User: A tyrosine sits on one of this target's helices, near a methionine, an alanine and an isoleucine. How does my minibinder meet that surface? The target is a nucleotidyltransferase domain-containing protein from a Chloroflexaceae bacterium.

Target: MMVQVQYNFEYILAQNKALRPPLQEQRRARRARYDEARQLARDGAALLKAQFGIERVLLVGSLLHFEQFRLNSNINLAVWGLNSRDYVRAAHALQRFGSDILFDLGMMEQADPYLQMALEIEGLEL

Starting binder: MRKSEKLRILFERWLEARARGDPEARRFSAILARIAESFYGGPFPRYPRGRSLEEAFRRLVEEYAREER

The predicted pose of the binder on its target:
């Protein structure tokens, strides 16, 4: 039988080249999920405004910038005017979109004043 | 309140905390650095030795206010 070590090395090289996706494809997959998450954020804001009477919704966190976004990133929404008694119901309503991308919902009135300022500087009004 | 005014307040709070030796100074500087990275569109620029973080954040506050107008 032929030299097993030589055959295995050539197989490994061929497998590695054929099985590794290009960096462009990895970036495009992350971009696609980023764009999906941004649309879900807009839809979630609309739901909060329509169903809970929320006037202001702020997108915060890594979804603000593609370069910070990761495939396991959550959609972080900060809101004004959500009664704390409604928090669980609002969080559950956001998850009804059926996506595997999770929402994190924060009530802005519960953040300390300097955190509020930072979020308002960096956040995107939805 | 305008975003530039909020940023100036955060900068002033950082200076005050640093002068007192308050551990909160690290929190404020981290917030300012994140805002700088967002504003400049990438990693916060490295500075030559001898330049201060205070000079960098003061420039951020000034440039942010200029762009807001």

Expert: The tyrosine is Y114, in a greasy patch with M117, A118 and I121, bordered by the target's acidic D112, E120 and E122 and its loop residue H65. The binder lays helices 1 and 2 across it, while helix 3 reaches I121. All structures and outcomes here are computed, with a prediction model judging each swap in place of an experiment.

User: What does R34K do in the binder's helix 2?

Expert: It is predicted to strengthen binding, making this the best design so far. R34 forms a salt bridge with the target's E122, whereas lysine only grazes E122 and Q68. Binder S38 switches its hydrogen bond from the target's H65 to E122, perhaps compensating, but the contacts don't clearly explain the gain.

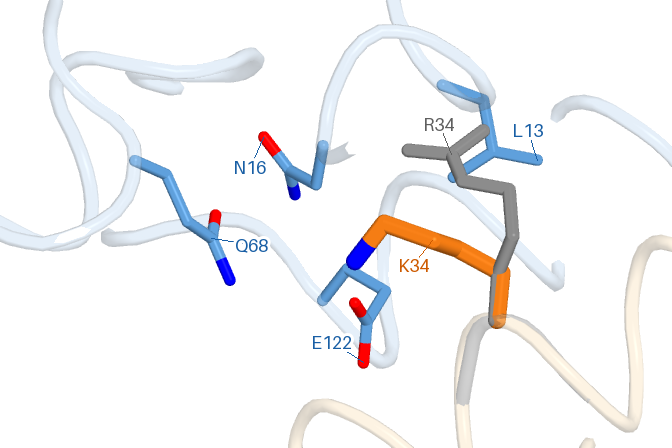
R34K near target Q68 and E122, with the old side chain gray, the new one orange and target residues blue. Dashes in these pictures mark polar contacts in a single prediction; the discussion ignores those that don't recur across predictions.

User: And adding G41R, in the loop after helix 2?

Expert: That variant comes out behind in the prediction. Glycine has no steady contact, and arginine only brushes the target's H65. Binder S38 returns from E122 to H65, so there may be little net gain to offset the lost loop flexibility.

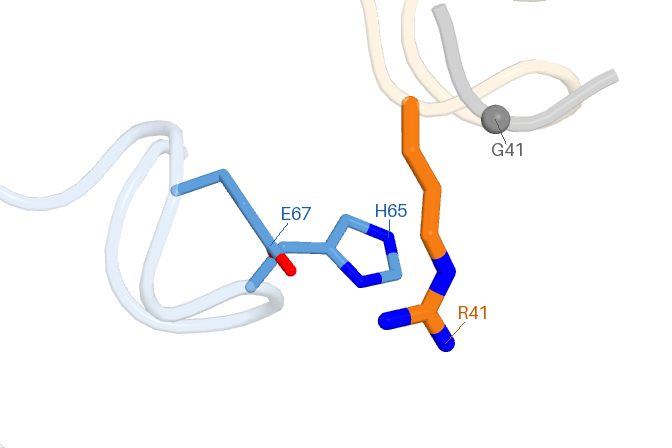
G41R beside target H65 and E67.

User: How about F28L in helix 2?

Expert: Predicted binding is weaker. Both side chains rest on the target's Y114, and binder I35 gains contact with A118. An aromatic ring probably covers the tyrosine better than leucine does.

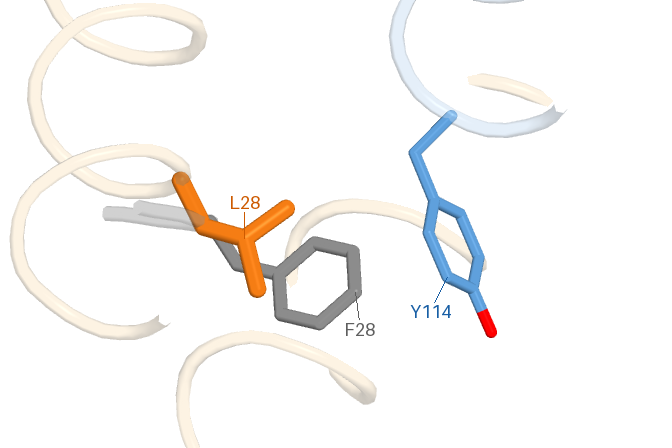
F28L with target Y114.

User: What about I9F/R27Y, in helices 1 and 2?

Expert: The pair is far inferior by the score. F9 touches the target's Y114 as well as M117, while Y27 trades a salt bridge to D112 for a hydrogen bond and also leans on Y114. Binder R13 loses its hydrogen bond to Y114, suggesting crowding, though neither swap is isolated.

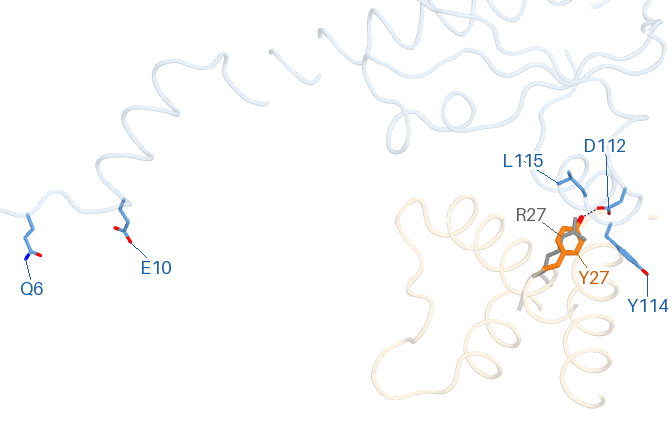
R27Y with target D112, Y114 and L115.

User: Suppose helix 2 takes I35V/S38D?

Expert: This is predicted to destabilize the complex greatly, leaving no reliable pose. I35 lies against the target's I121 and E122, and S38 hydrogen-bonds to E122. Valine may underfill its space, or aspartate may repel the glutamate.

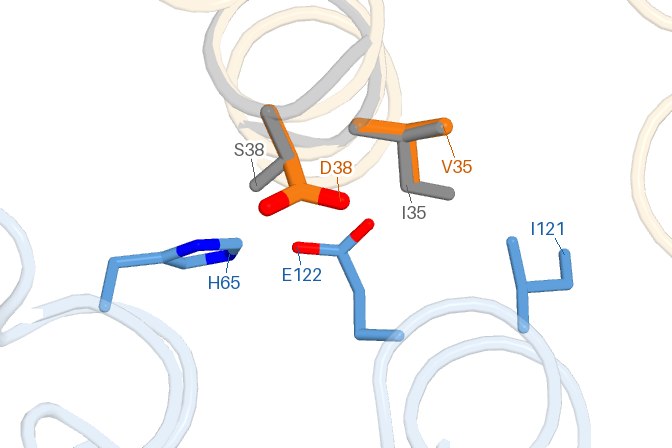
I35V/S38D laid onto the earlier pose, near target H65, I121 and E122.

User: What happens with Y64L in the binder's helix 3?

Expert: It is predicted to weaken binding. The tyrosine rests on the target's I121, which the shorter leucine hardly reaches. Helix 2 contacts also rearrange, with S38 moving from E122 to H65, so the cost may not be purely local.

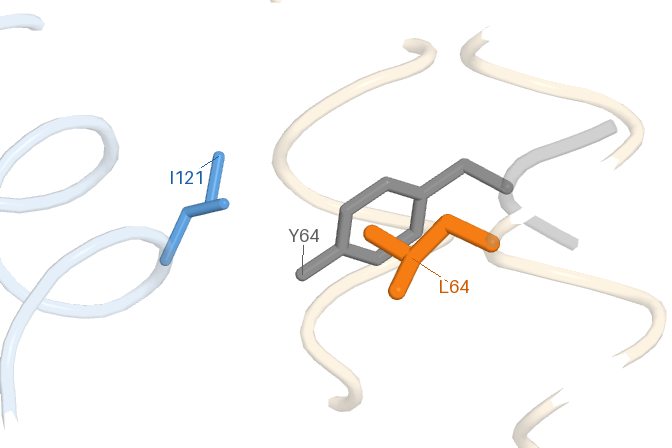
Binder Y64L next to target I121.

User: And L7Q/L10G/K34Y together?

Expert: They come out far behind, and the prediction cannot place the binder reliably. In helix 1, L7 covers the target's I121 and L10 covers Y114, M117 and A118, while K34 is peripheral. Removing both leucines plausibly strips the hydrophobic core, and glycine also favors helices poorly.

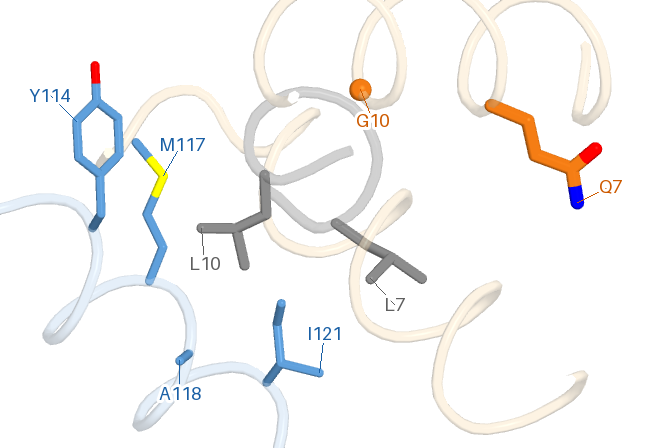
L7Q and L10G laid onto the earlier pose, with target Y114, M117, A118 and I121.

User: How does K3Y/L10M fare?

Expert: Predicted binding is much weaker, with no trustworthy arrangement of the chains. K3 lies along the target's I121, and L10 sits centrally on the patch. Flexible methionine may fit less snugly, or tyrosine may be awkward at the edge.

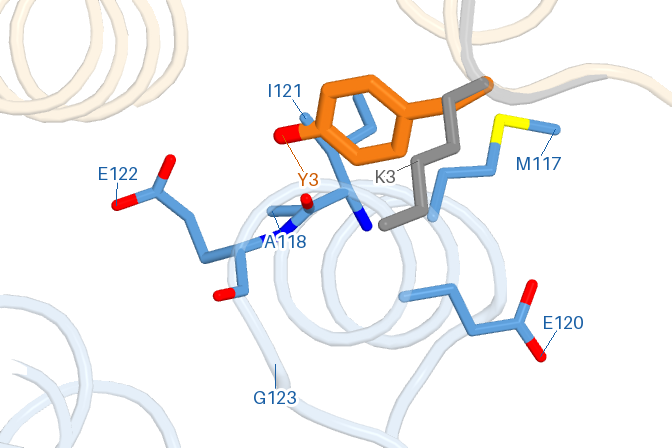
K3Y laid onto the earlier pose, near target E120, I121 and E122.

User: What about R27Y/I31L/G41R?

Expert: This variant is predicted to stabilize the complex and becomes the best design so far, keeping R34K. In helix 2, I31 only skims the target's A118, but L31 nestles against Y114, L115 and A118. Y27 replaces the D112 salt bridge with a hydrogen bond and packing. R41 now hydrogen-bonds to H65 and lies against it and E67. Binder E37 and Y64 also gain hydrogen bonds, to Q68 and I121 respectively.

Leucine's better fit is a tempting explanation, since the other swaps appear in earlier losing variants, but they may work only in combination.

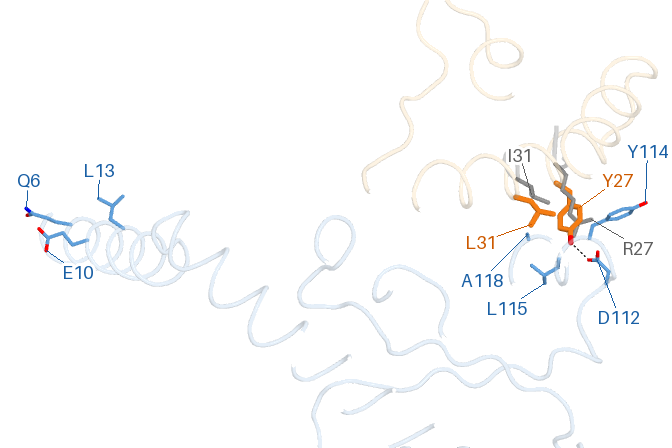
R27Y and I31L with target D112, Y114, L115 and A118.

User: From there, what does L10F do?

Expert: It is predicted to weaken binding sharply. Phenylalanine keeps leucine's target partners and adds I121, but binder K6 and I9 lose M117, and R13 loses its hydrogen bond to Y114. The larger ring seems to displace its neighbors from the target.

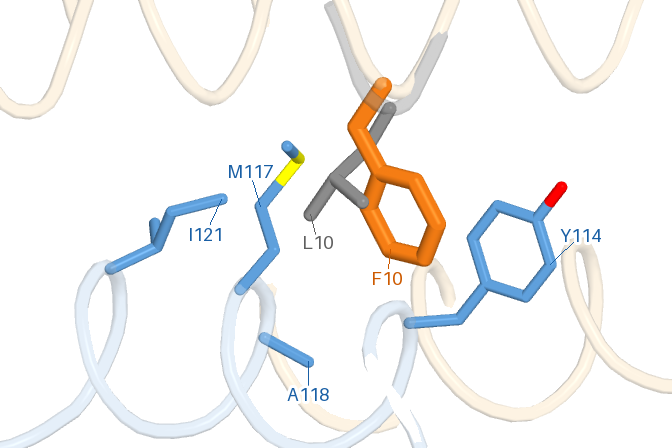
L10F with target Y114, M117, A118 and I121.

User: And R13K/E37L, in helices 1 and 2?

Expert: That pair falls far behind in the prediction. K13 still touches the target's Y114 but lacks arginine's hydrogen bond, while L37 keeps the backbone bond to Q68. The pose shifts, and binder R41 loses its bond to H65. Lysine's shorter reach may matter, though either swap could be responsible.

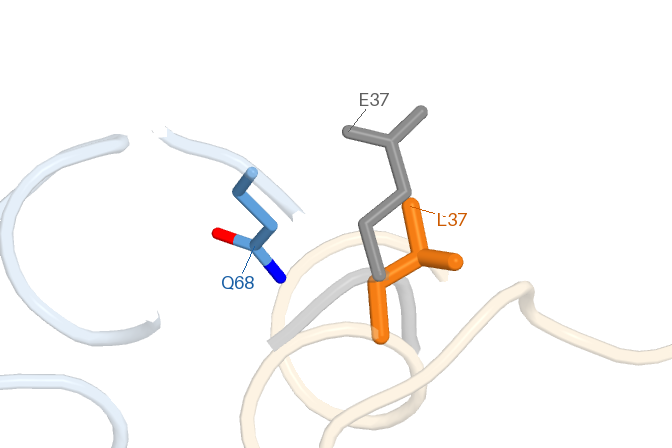
E37L beside target Q68.

User: What comes of I9V/L31M/R41V?

Expert: The result is far inferior by the score, and its pose is uncertain. Valine may fall short of the target's M117 at position 9 and cannot make R41's side-chain hydrogen bond to H65. Methionine may also fit L31's niche less well.

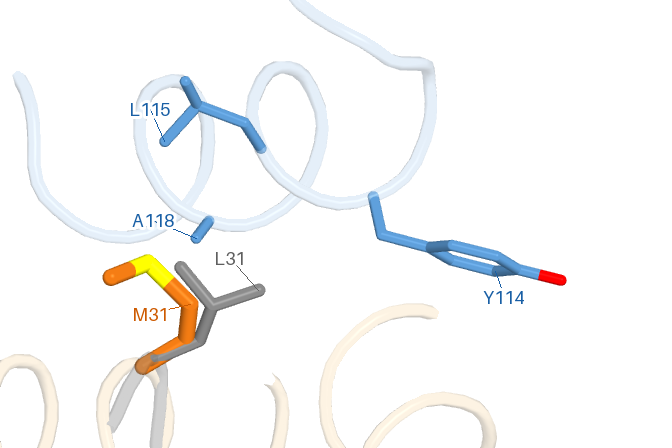
L31M laid onto the earlier pose, with target Y114, L115 and A118.

User: How about S38E alone?

Expert: Predicted binding is far weaker. Serine hydrogen-bonds to the target's H65, whereas glutamate lies against E122, bringing like charges together. Binder R41 also loses its H65 hydrogen bond and E67 contact. Both size and charge probably count against glutamate here.

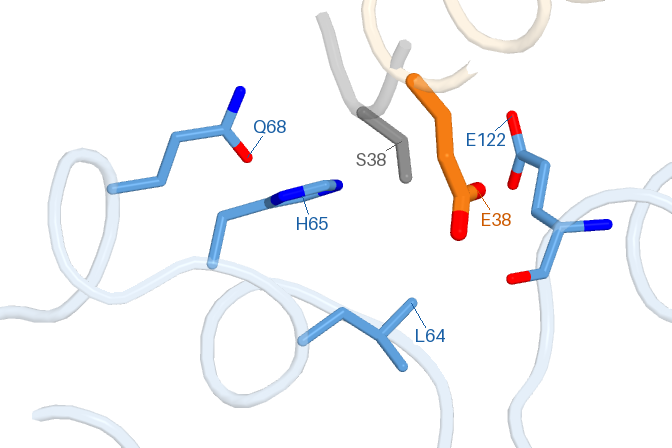
S38E among target L64, H65, Q68 and E122.

User: And I9L/L31W/R41H?

Expert: These are predicted to destabilize the complex severely, and no dependable pose emerges. Tryptophan may be too big for L31's place by the target's A118. Histidine also shortens the reach toward H65, and leucine changes the shape facing M117, so the cause stays open.

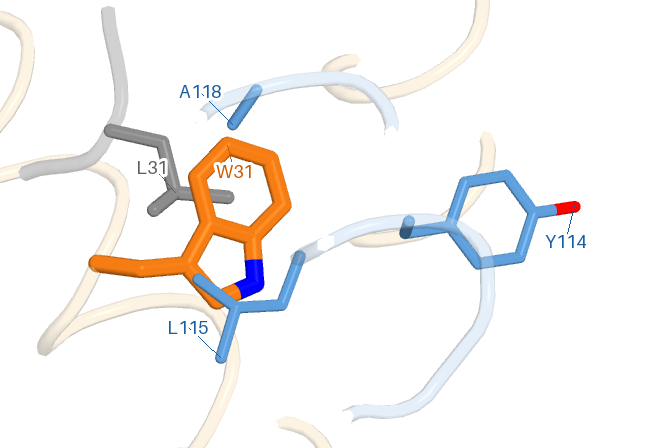
L31W with target Y114, L115 and A118.

User: What does K34R/Y64L do in this background?

Expert: It comes out ahead in the prediction and is now the best design so far. K34 has no steady contact at this stage, and arginine restores the salt bridge to the target's E122. Binder L64 gives up tyrosine's packing and hydrogen bond to the I121 backbone, but binder K3 now bonds to that backbone. Each swap runs against its earlier result, so context or their pairing evidently matters.

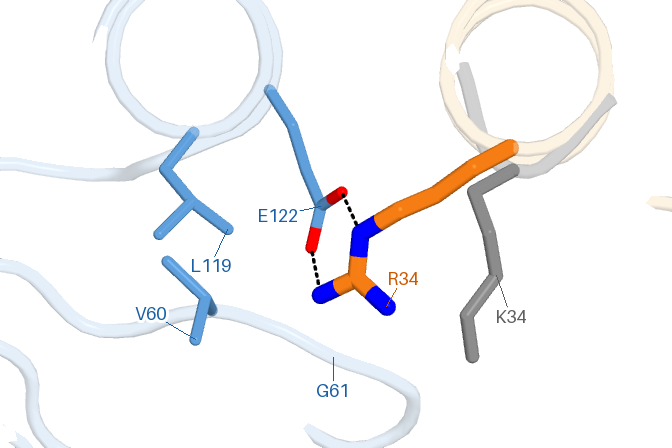
K34R with target V60, G61, L119 and E122.

User: What about K6L/S38R on top of that?

Expert: Predicted binding drops steeply, and the binder finds no convincing position. Helix 1's K6 lies along the target's M117, E120 and I121 and forms a salt bridge with E120, which leucine cannot. Arginine may also be too bulky for S38's spot by H65.

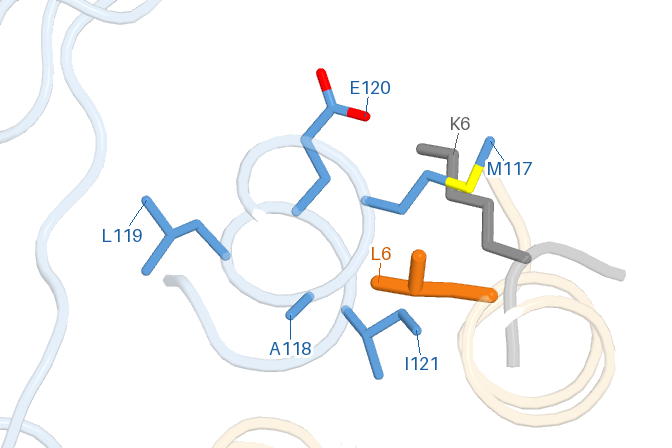
K6L laid onto the earlier pose, near target M117, E120 and I121.

User: And L7Y?

Expert: It is far inferior by the score. Tyrosine touches the target's I121 just as leucine does, so the contacts don't explain the drop.

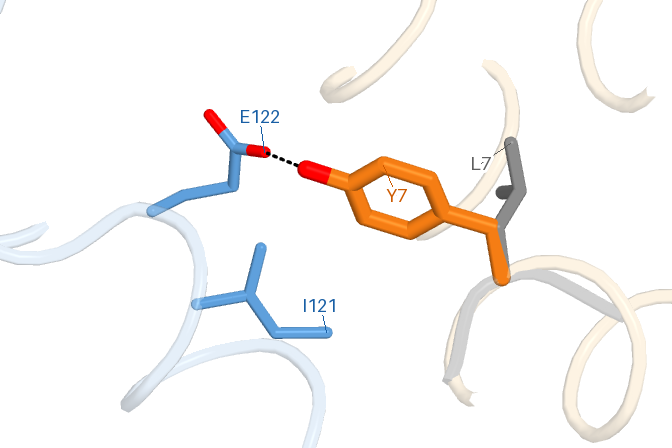
L7Y with target I121 and E122.

User: How does F28K/I35Y fare?

Expert: It lands far behind in the prediction, without a settled pose. Lysine puts a charge where F28 covers the target's Y114, and tyrosine adds bulk where I35 meets A118 and I121. Either could be disruptive.

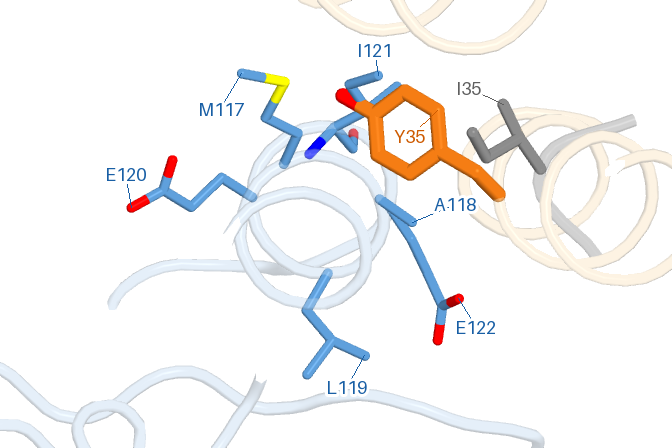
I35Y from F28K/I35Y laid onto the earlier pose, near target A118, I121 and E122.

User: And I35Y by itself?

Expert: This too is predicted to weaken binding greatly, again leaving the pose unresolved. The swap is therefore enough without F28K, probably because the space against the target's A118 and I121 cannot hold the ring.

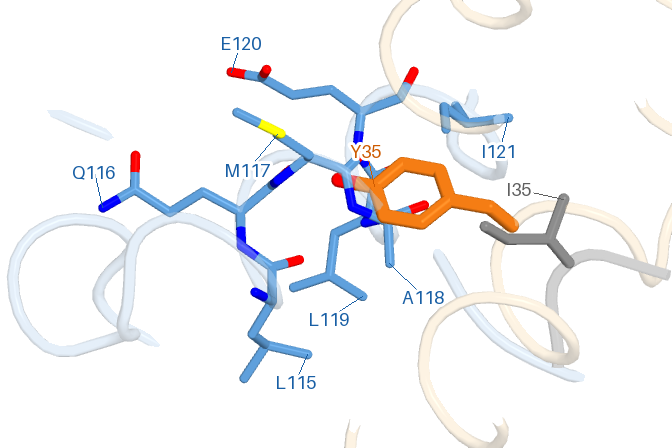
I35Y alone laid onto the earlier pose, near target M117, A118 and I121.

User: Which design is best overall, and what does this target want?

Expert: The best carries R27Y/I31L/G41R/Y64L, with R34 restored. Its predicted binding is far stronger than the start's, and its modelled interface is confident.

Final binder: MRKSEKLRILFERWLEARARGDPEARYFSALLARIAESFYRGPFPRYPRGRSLEEAFRRLVEELAREER

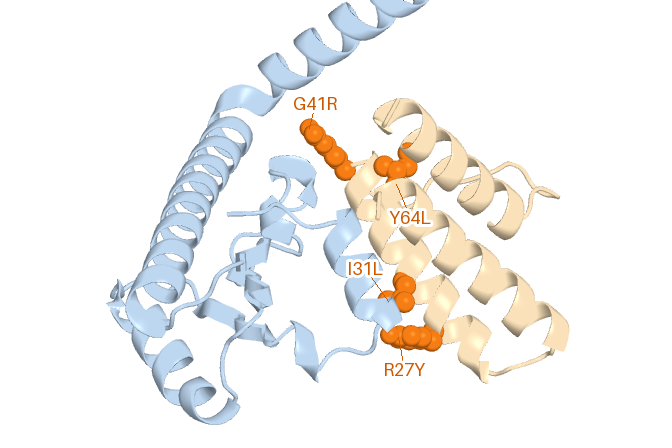
The final complex, with the target pale blue, the binder pale orange and side chains that differ from the start as orange spheres.

The predictions favor closely fitted hydrophobic side chains over the target's Y114, M117, A118 and I121: leucine at binder positions 7, 10 and 31, isoleucine at 35 and phenylalanine at 28. Binder I9 also covers M117, though its role, like L31's, is never isolated.

Around that core, they favor polar partners: binder K6 for the target's E120, R13 for Y114, Y27 for D112, R34 for E122, and a small S38 with R41 for H65. Most of this evidence comes from combined swaps, and the preferences at 34, 41 and 64 vary with context.

They argue against aromatic rings at binder positions 7, 10 and 35, leucine at 28, and an acidic side chain at 38 near the target's E122. On this surface, fit appears to matter more than added bulk.